The target was a VapC-family toxin from a bacterial type II toxin-antitoxin system, and the binder was a 68-residue minibinder.

Target sequence: MLALVDSGAQVGISAVAWYEFSRGPRTPQQLAVARSFFGPEGVASFSEAVAADAAEVFRSLGCPRTRGNDIAIGVTAVHHGALLLTRNMRDFAGIPDLQLLQA
Starting binder, the first template: QSRRYTREELEEIRRRYVEAVKKAQEKSGYPILVASSDLEFPPDADPLETIARILLSFLPALEAFLSQ

Structures and effects alike were computed, the effects being read from interface scores and never tested at the bench.

## Glu11→Met

Glu11 sat on the binder's first helix, at the rim of the interface, where it only grazed the target's Leu2. The replacement exchanged a charged side chain for a nonpolar one.

In this model, Glu11→Met appeared to leave the binder about as good at binding the target as before, so the template stayed. Met11 made no steady contact, and binder Pro47 lost its packing on target Gln29. The original contact was probably too slight for its loss to matter.

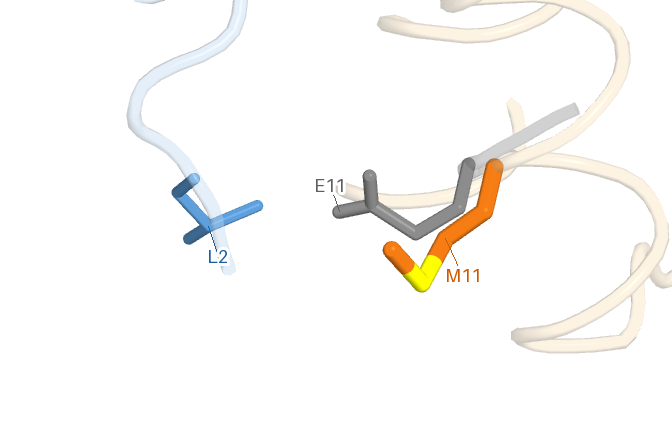
Glu11→Met on the binder, with target residue Leu2; the old side chain is gray, the new one orange and the target blue. Throughout, dashed lines are the polar contacts of just the one model drawn; a bond that most other predictions lack is treated as absent in the text.

## Glu11→Arg with Ser57→Gly

This mutant reversed the charge at position 11 and also trimmed Ser57, a second-helix residue that lightly touched the target's Ala103.

Once the pair was introduced, the binder was predicted to become neither tighter nor weaker, and the template was kept. Arg11 found no steady partner, while Gly57 came only marginally near target Arg87. Neither position had much contact to lose, which may be why the pair changed so little.

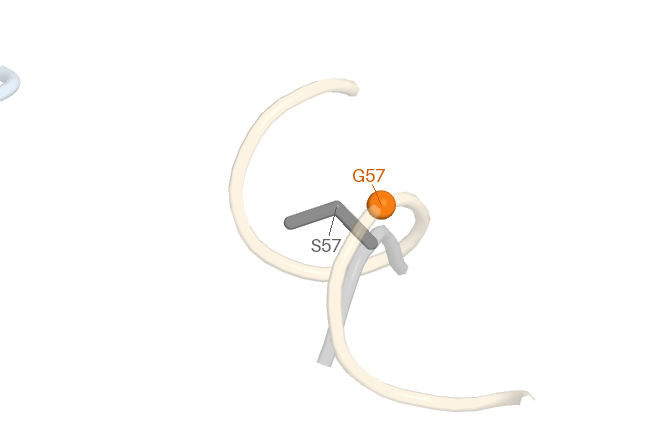
Ser57→Gly on the binder's second helix, with no target residue close enough to be drawn.

## Glu11→Gln

Here the same rim residue, with its faint touch on target Leu2, lost its charge but stayed polar.

With Glu11→Gln present, the binder's hold on the target was predicted to stay about the same. The template did not change. Gln11 had no steady contact, although the side chain of binder Arg14 gained a hydrogen bond to the backbone of target Ala3. Charge at position 11 seemed to matter little.

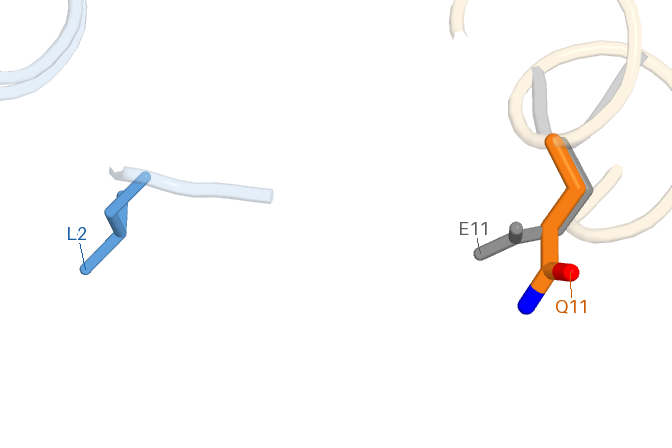
Glu11→Gln on the binder, with target residue Leu2.

## Ile32→Glu with Ser36→Tyr and Pro43→Asp

Ile32, on the binder's strand, packed on target Val11 and Leu101 and paired backbone to backbone with Gly12. In the loop that follows, Ser36 packed on Ala17 and Phe21 and hydrogen-bonded to Glu20, while the backbone of Pro43 bonded to Gln30.

Due to these three replacements together, the interaction was predicted to be severely undermined, and the template was retained. The mutant could not be placed reliably on the target, so no new contacts can be described. A charged Glu in a nonpolar pocket is a likely contributor, but the three effects were not separated.

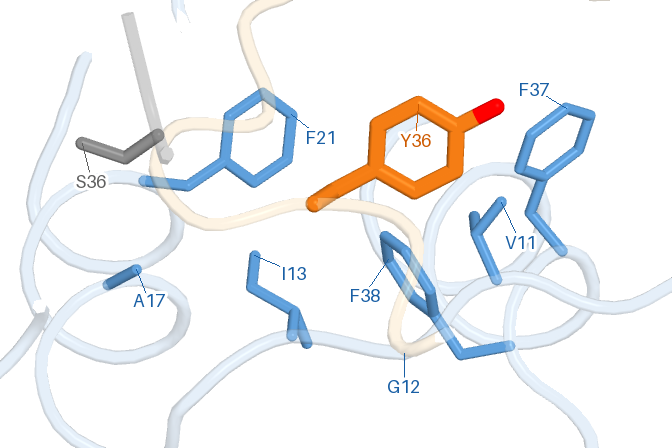
Ser36→Tyr laid onto the earlier design's pose, near target residues Val11, Gly12, Ile13, Ala17, Phe21, Phe37 and Phe38.

## Tyr30→Arg with Leu33→Met

Tyr30, in the loop before the strand, packed on target Gly81. Leu33, on the strand, filled a pocket formed by Gly12, Ile13, Thr76, Ala77 and Ala82, and its backbone paired with Leu83 and Leu85.

With both replacements engineered in, the target was predicted to find the binder a tighter partner, and this mutant became the template. Arg30 packed on Leu83, and its side chain hydrogen-bonded to Gln99 and to the backbone of Gly81. Met33 kept the strand pairing and most of the pocket, reaching Ser14 and His80 but leaving Thr76. Added polar contacts and a retained nonpolar fit may both have helped; the pair was not separated.

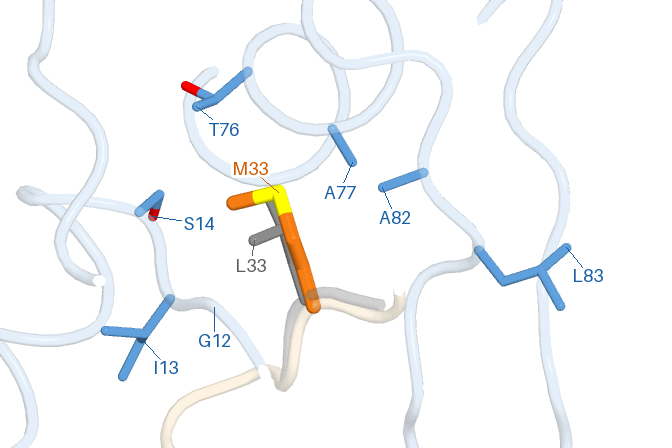
Leu33→Met on the binder's strand, with target residues Gly12, Ile13, Ser14, Thr76, Ala77, Ala82 and Leu83.

## Ser36→Asp

Ser36 still packed on target Ala17 and Phe21 and hydrogen-bonded to Glu20. The replacement put a negative charge there.

Annotation for Ser36→Asp: predicted affinity-neutral, with the template unchanged. Asp36 turned to Arg87, forming a salt bridge, but the contacts with Ala17, Phe21 and Glu20 were gone. The backbone hydrogen bonds from binder Pro42 and Pro43 to Gln30 also vanished. The new charge pairing was probably offset by those losses.

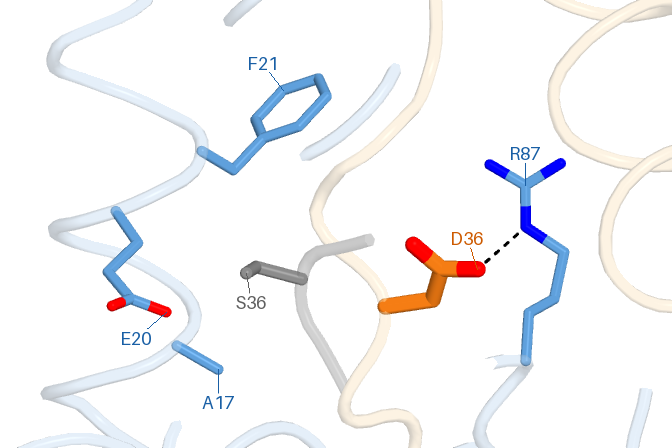
Ser36→Asp in the binder's loop, with target residues Ala17, Glu20, Phe21 and Arg87.

## Ser57→Asn

Ser57, on the second helix, had no steady target contact in the current template. Asn offered a longer, still uncharged polar side chain.

In this model, Ser57→Asn appeared to leave the binder better at binding the target, and it was carried forward. Asn57 came lightly against target Arg87. Elsewhere, binder Ile32 regained Leu101 and Leu39 reached Trp18, while Phe58 lost Leu85. A polar group near Arg87 may suit this spot, though so light a contact does not fully explain the gain.

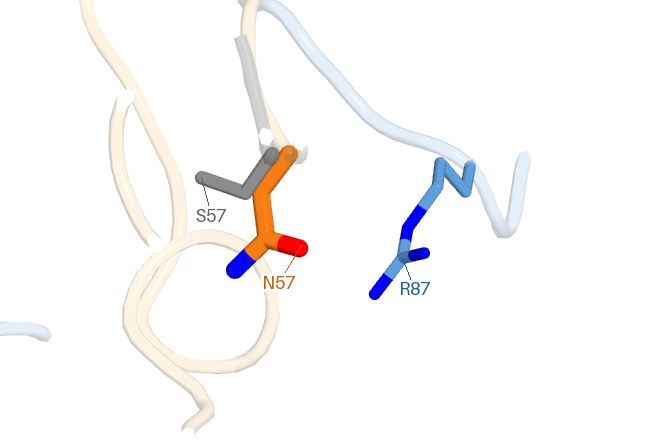
Ser57→Asn on the binder's second helix, with target residue Arg87.

## Tyr17→Arg with Met33→Gln

Tyr17, on the first helix, packed on target Val5 and hydrogen-bonded through its side chain to the backbone of Ala9. Met33 occupied the pocket described earlier.

Once both replacements were introduced, the binder was predicted to become much weaker, so the template stood. Arg17 only brushed Val11. Gln33 kept the strand pairing and its packing on Gly12, Ala77 and Ala82, but lost Ile13, Ser14 and His80. Binder Lys22 also lost its salt bridge with Asp6. Losing the aromatic ring and putting a polar group in a largely nonpolar pocket both plausibly hurt, in unknown shares.

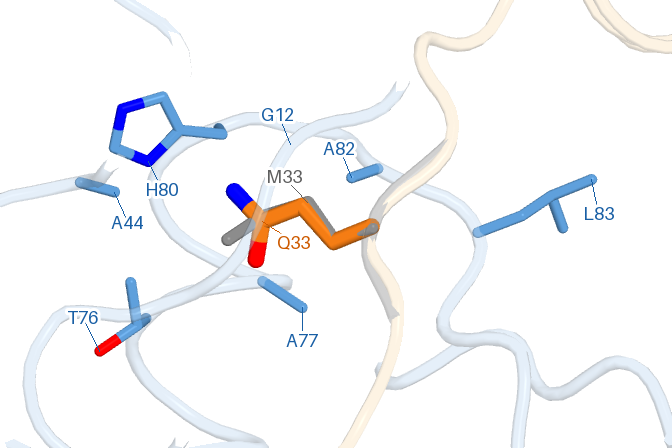
Met33→Gln on the binder's strand, with target residues Gly12, Ala44, Thr76, Ala77, His80, Ala82 and Leu83.

## Arg14→Asn with Glu40→Arg

Arg14, on the first helix, packed on target Leu4; Glu40, in the long loop, had no steady contact.

With this pair present, the binder's hold was predicted to stay about the same, and the template remained in place. Asn14 still packed on Leu4. Arg40 packed on target Arg87 despite their like charges. The preserved Leu4 contact may help explain the small net change.

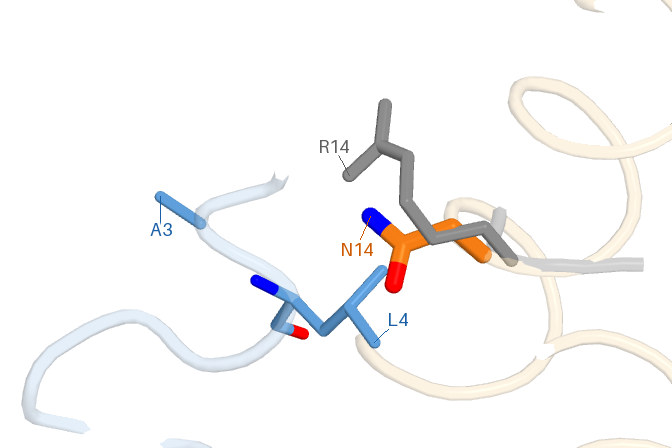
Arg14→Asn on the binder's first helix, with target residues Ala3 and Leu4.

## Ser37→Asp

In the same loop, the backbone of Ser37 hydrogen-bonded to target Arg87. The replacement added a negative charge beside that positive residue.

Due to Ser37→Asp, the interaction was predicted to be undermined, and the template was not replaced. Yet Asp37 kept the original bond, and its side chain added hydrogen bonds to Asn88 and to the backbone of Arg87. Binder Ile32 lost Leu101, but the contacts do not adequately explain the decline.

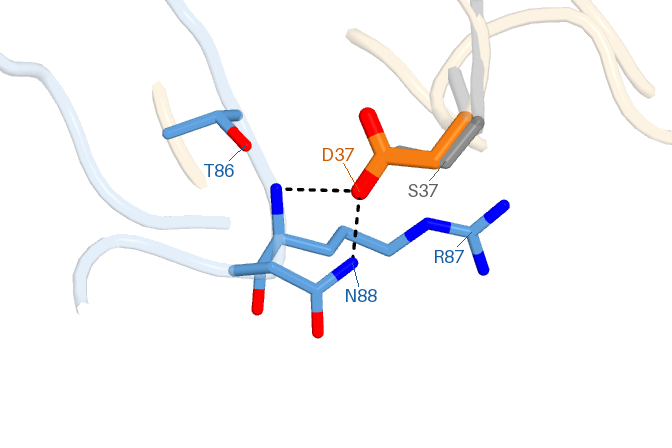
Ser37→Asp in the binder's loop, with target residues Thr86, Arg87 and Asn88.

## Asp38→Ser

Asp38 had bridged to target Arg87 in the starting design, but in the current template it simply packed on Leu85. Ser is smaller and uncharged.

With Asp38→Ser engineered in, the target was predicted to find the binder a tighter partner, and this mutant became the template. Ser38 made only slight contact with Leu85, Thr86 and Arg87. Nearby, binder Phe58 regained Leu85 and Pro60 packed on Ala103. Removing a charge that no longer had a salt-bridge partner may have helped.

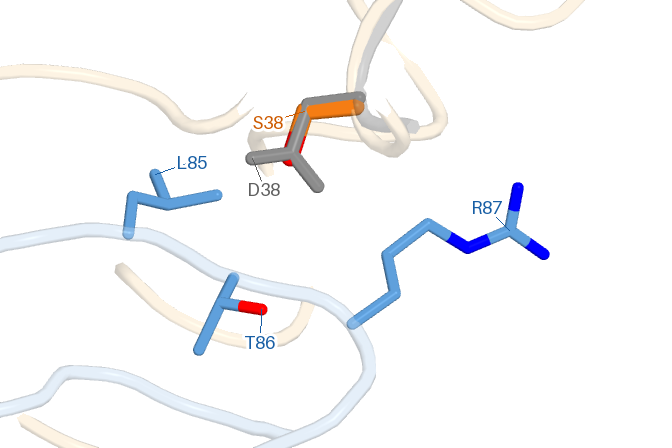
Asp38→Ser in the binder's loop, with target residues Leu85, Thr86 and Arg87.

## Arg7→Glu

Arg7, near the start of the first helix, had no steady target contact. The replacement reversed its charge.

Annotation for Arg7→Glu: predicted affinity-neutral, and not carried forward. Glu7 made no steady contact either, which fits a position lying outside the working interface.

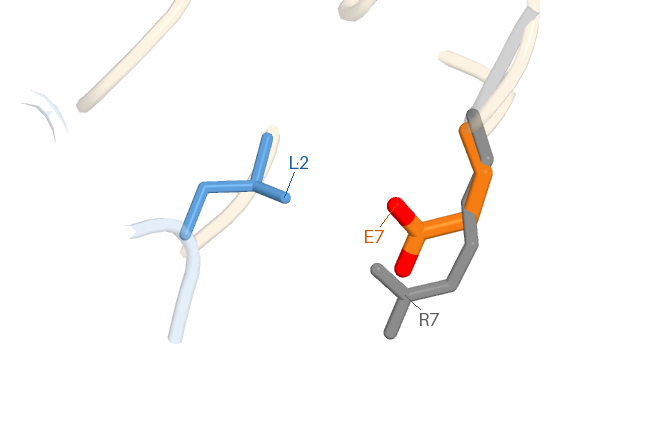
Arg7→Glu on the binder's first helix, with target residue Leu2.

## Asn57→Leu

Asn57 lightly touched target Leu85 and Arg87. Leu is similar in size but nonpolar.

In this model, Asn57→Leu appeared to leave the binder far worse at binding the target, and the template was kept. Leu57 only grazed Ala103. Binder Ile32 lost Leu101, Val34 lost Val11 and Pro60 lost Ala103. A bulky nonpolar side chain probably suits the surroundings of charged Arg87 poorly.

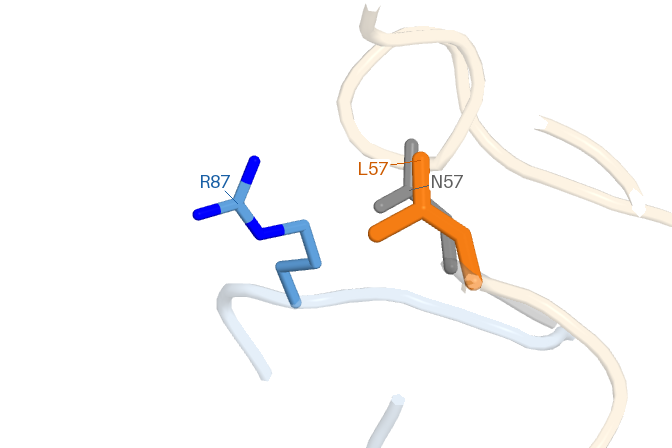
Asn57→Leu on the binder's second helix, with target residue Arg87.

## Ser28→Arg with Arg30→Gln

Ser28, late in the first helix, packed on target Leu83. Arg30 packed on Gly81 and Leu83, with a side-chain hydrogen bond to the backbone of Gly81.

Once both were introduced, the binder was predicted to become much weaker, and the template held its place. Arg28 still packed on Leu83 and gained a hydrogen bond to Gln99; Gln30 kept the Gly81 hydrogen bond and the Leu83 packing. These contacts do not account for so large a drop, nor show which replacement caused it.

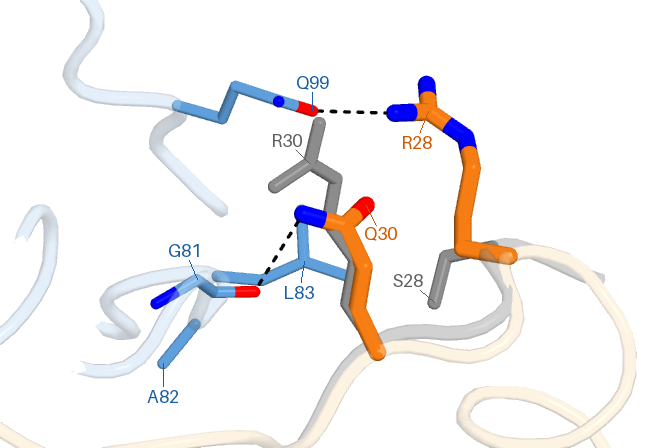
Ser28→Arg and Arg30→Gln on the binder, with target residues Gly81, Ala82, Leu83 and Gln99.

## Arg30→Lys

This mutant changed Arg30 alone, keeping its positive charge.

With Arg30→Lys present, the binder's hold was predicted to stay about the same, so the template did not change. Lys30 packed on Leu83 and hydrogen-bonded to Gln99, but gave up the bond to Gly81. The shared charge and polar reach may make the two side chains interchangeable here.

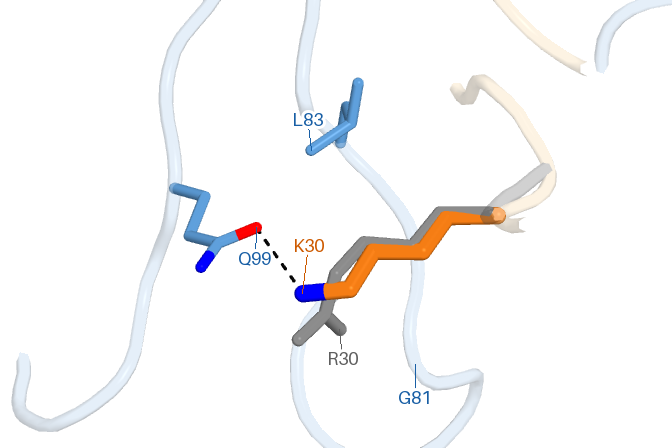
Arg30→Lys in the binder's loop, with target residues Gly81, Leu83 and Gln99.

## Arg15→Gln with Ser38→Ala and Phe41→His

Arg15, on the first helix, had no steady contact, and Ser38 only skimmed Leu85, Thr86 and Arg87. Phe41, in the long loop, packed on target Phe21 and Gln30.

Due to these three replacements together, the interaction was predicted to be reinforced, and the mutant was carried forward. Gln15 remained without contact, and Ala38 stayed lightly placed near Leu85 and Arg87. His41 kept both packing partners and added a hydrogen bond to Arg26, while binder Glu40 moved its salt bridge from Arg87 to Arg26. An aromatic side chain that is also polar plausibly suits position 41, but the gain belongs to the set.

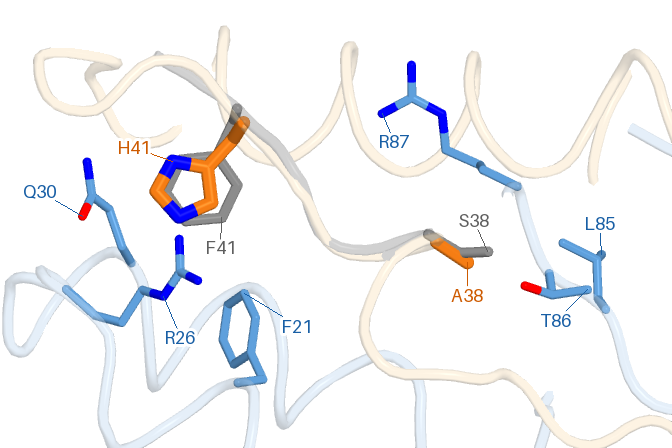
Ser38→Ala and Phe41→His in the binder's loop, with target residues Phe21, Arg26, Gln30, Leu85, Thr86 and Arg87.

## The design that emerged

That last mutant was the best overall, and was predicted to bind far better than the starting design.

Final binder sequence: QSRRYTREELEEIRQRYVEAVKKAQEKSGRPIMVASSALEHPPDADPLETIARILLNFLPALEAFLSQ

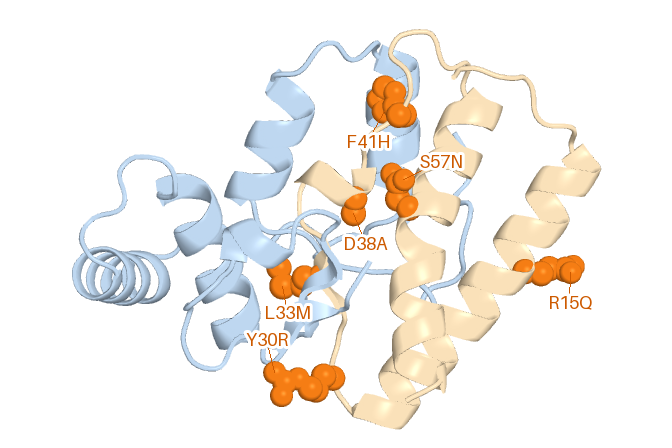
The whole final complex, with the target pale blue, the binder pale orange and the side chains that differ from the start shown as orange spheres.

## What this target wants from a binder

The predictions favored a nonpolar strand at binder positions 32 to 34, paired with the target's backbone at Gly12, Leu83 and Leu85. Met served well at 33; Gln there, and Glu at 32, appeared only in mutants that fared far worse, alongside other changes. On the helices, Tyr17 was worth keeping for Val5 and Ala9, while Ile54, Leu55 and Phe58 covered the nonpolar patch around Phe37.

Position 30 favored a long, positively charged side chain, with Arg and Lys about equal. Near Arg87, the predictions did not simply reward negative charge: Asp was neutral at 36, unfavorable at 37 and better replaced by Ser at 38. Position 57 favored Asn over Ser and strongly disfavored Leu. His41, beside Phe21, Gln30 and Arg26, looked promising but was never tested alone.

Positions 7 and 11 tolerated change and offered little to gain. The main things to avoid were polar or charged side chains in the strand's nonpolar pockets and a bulky nonpolar one at 57.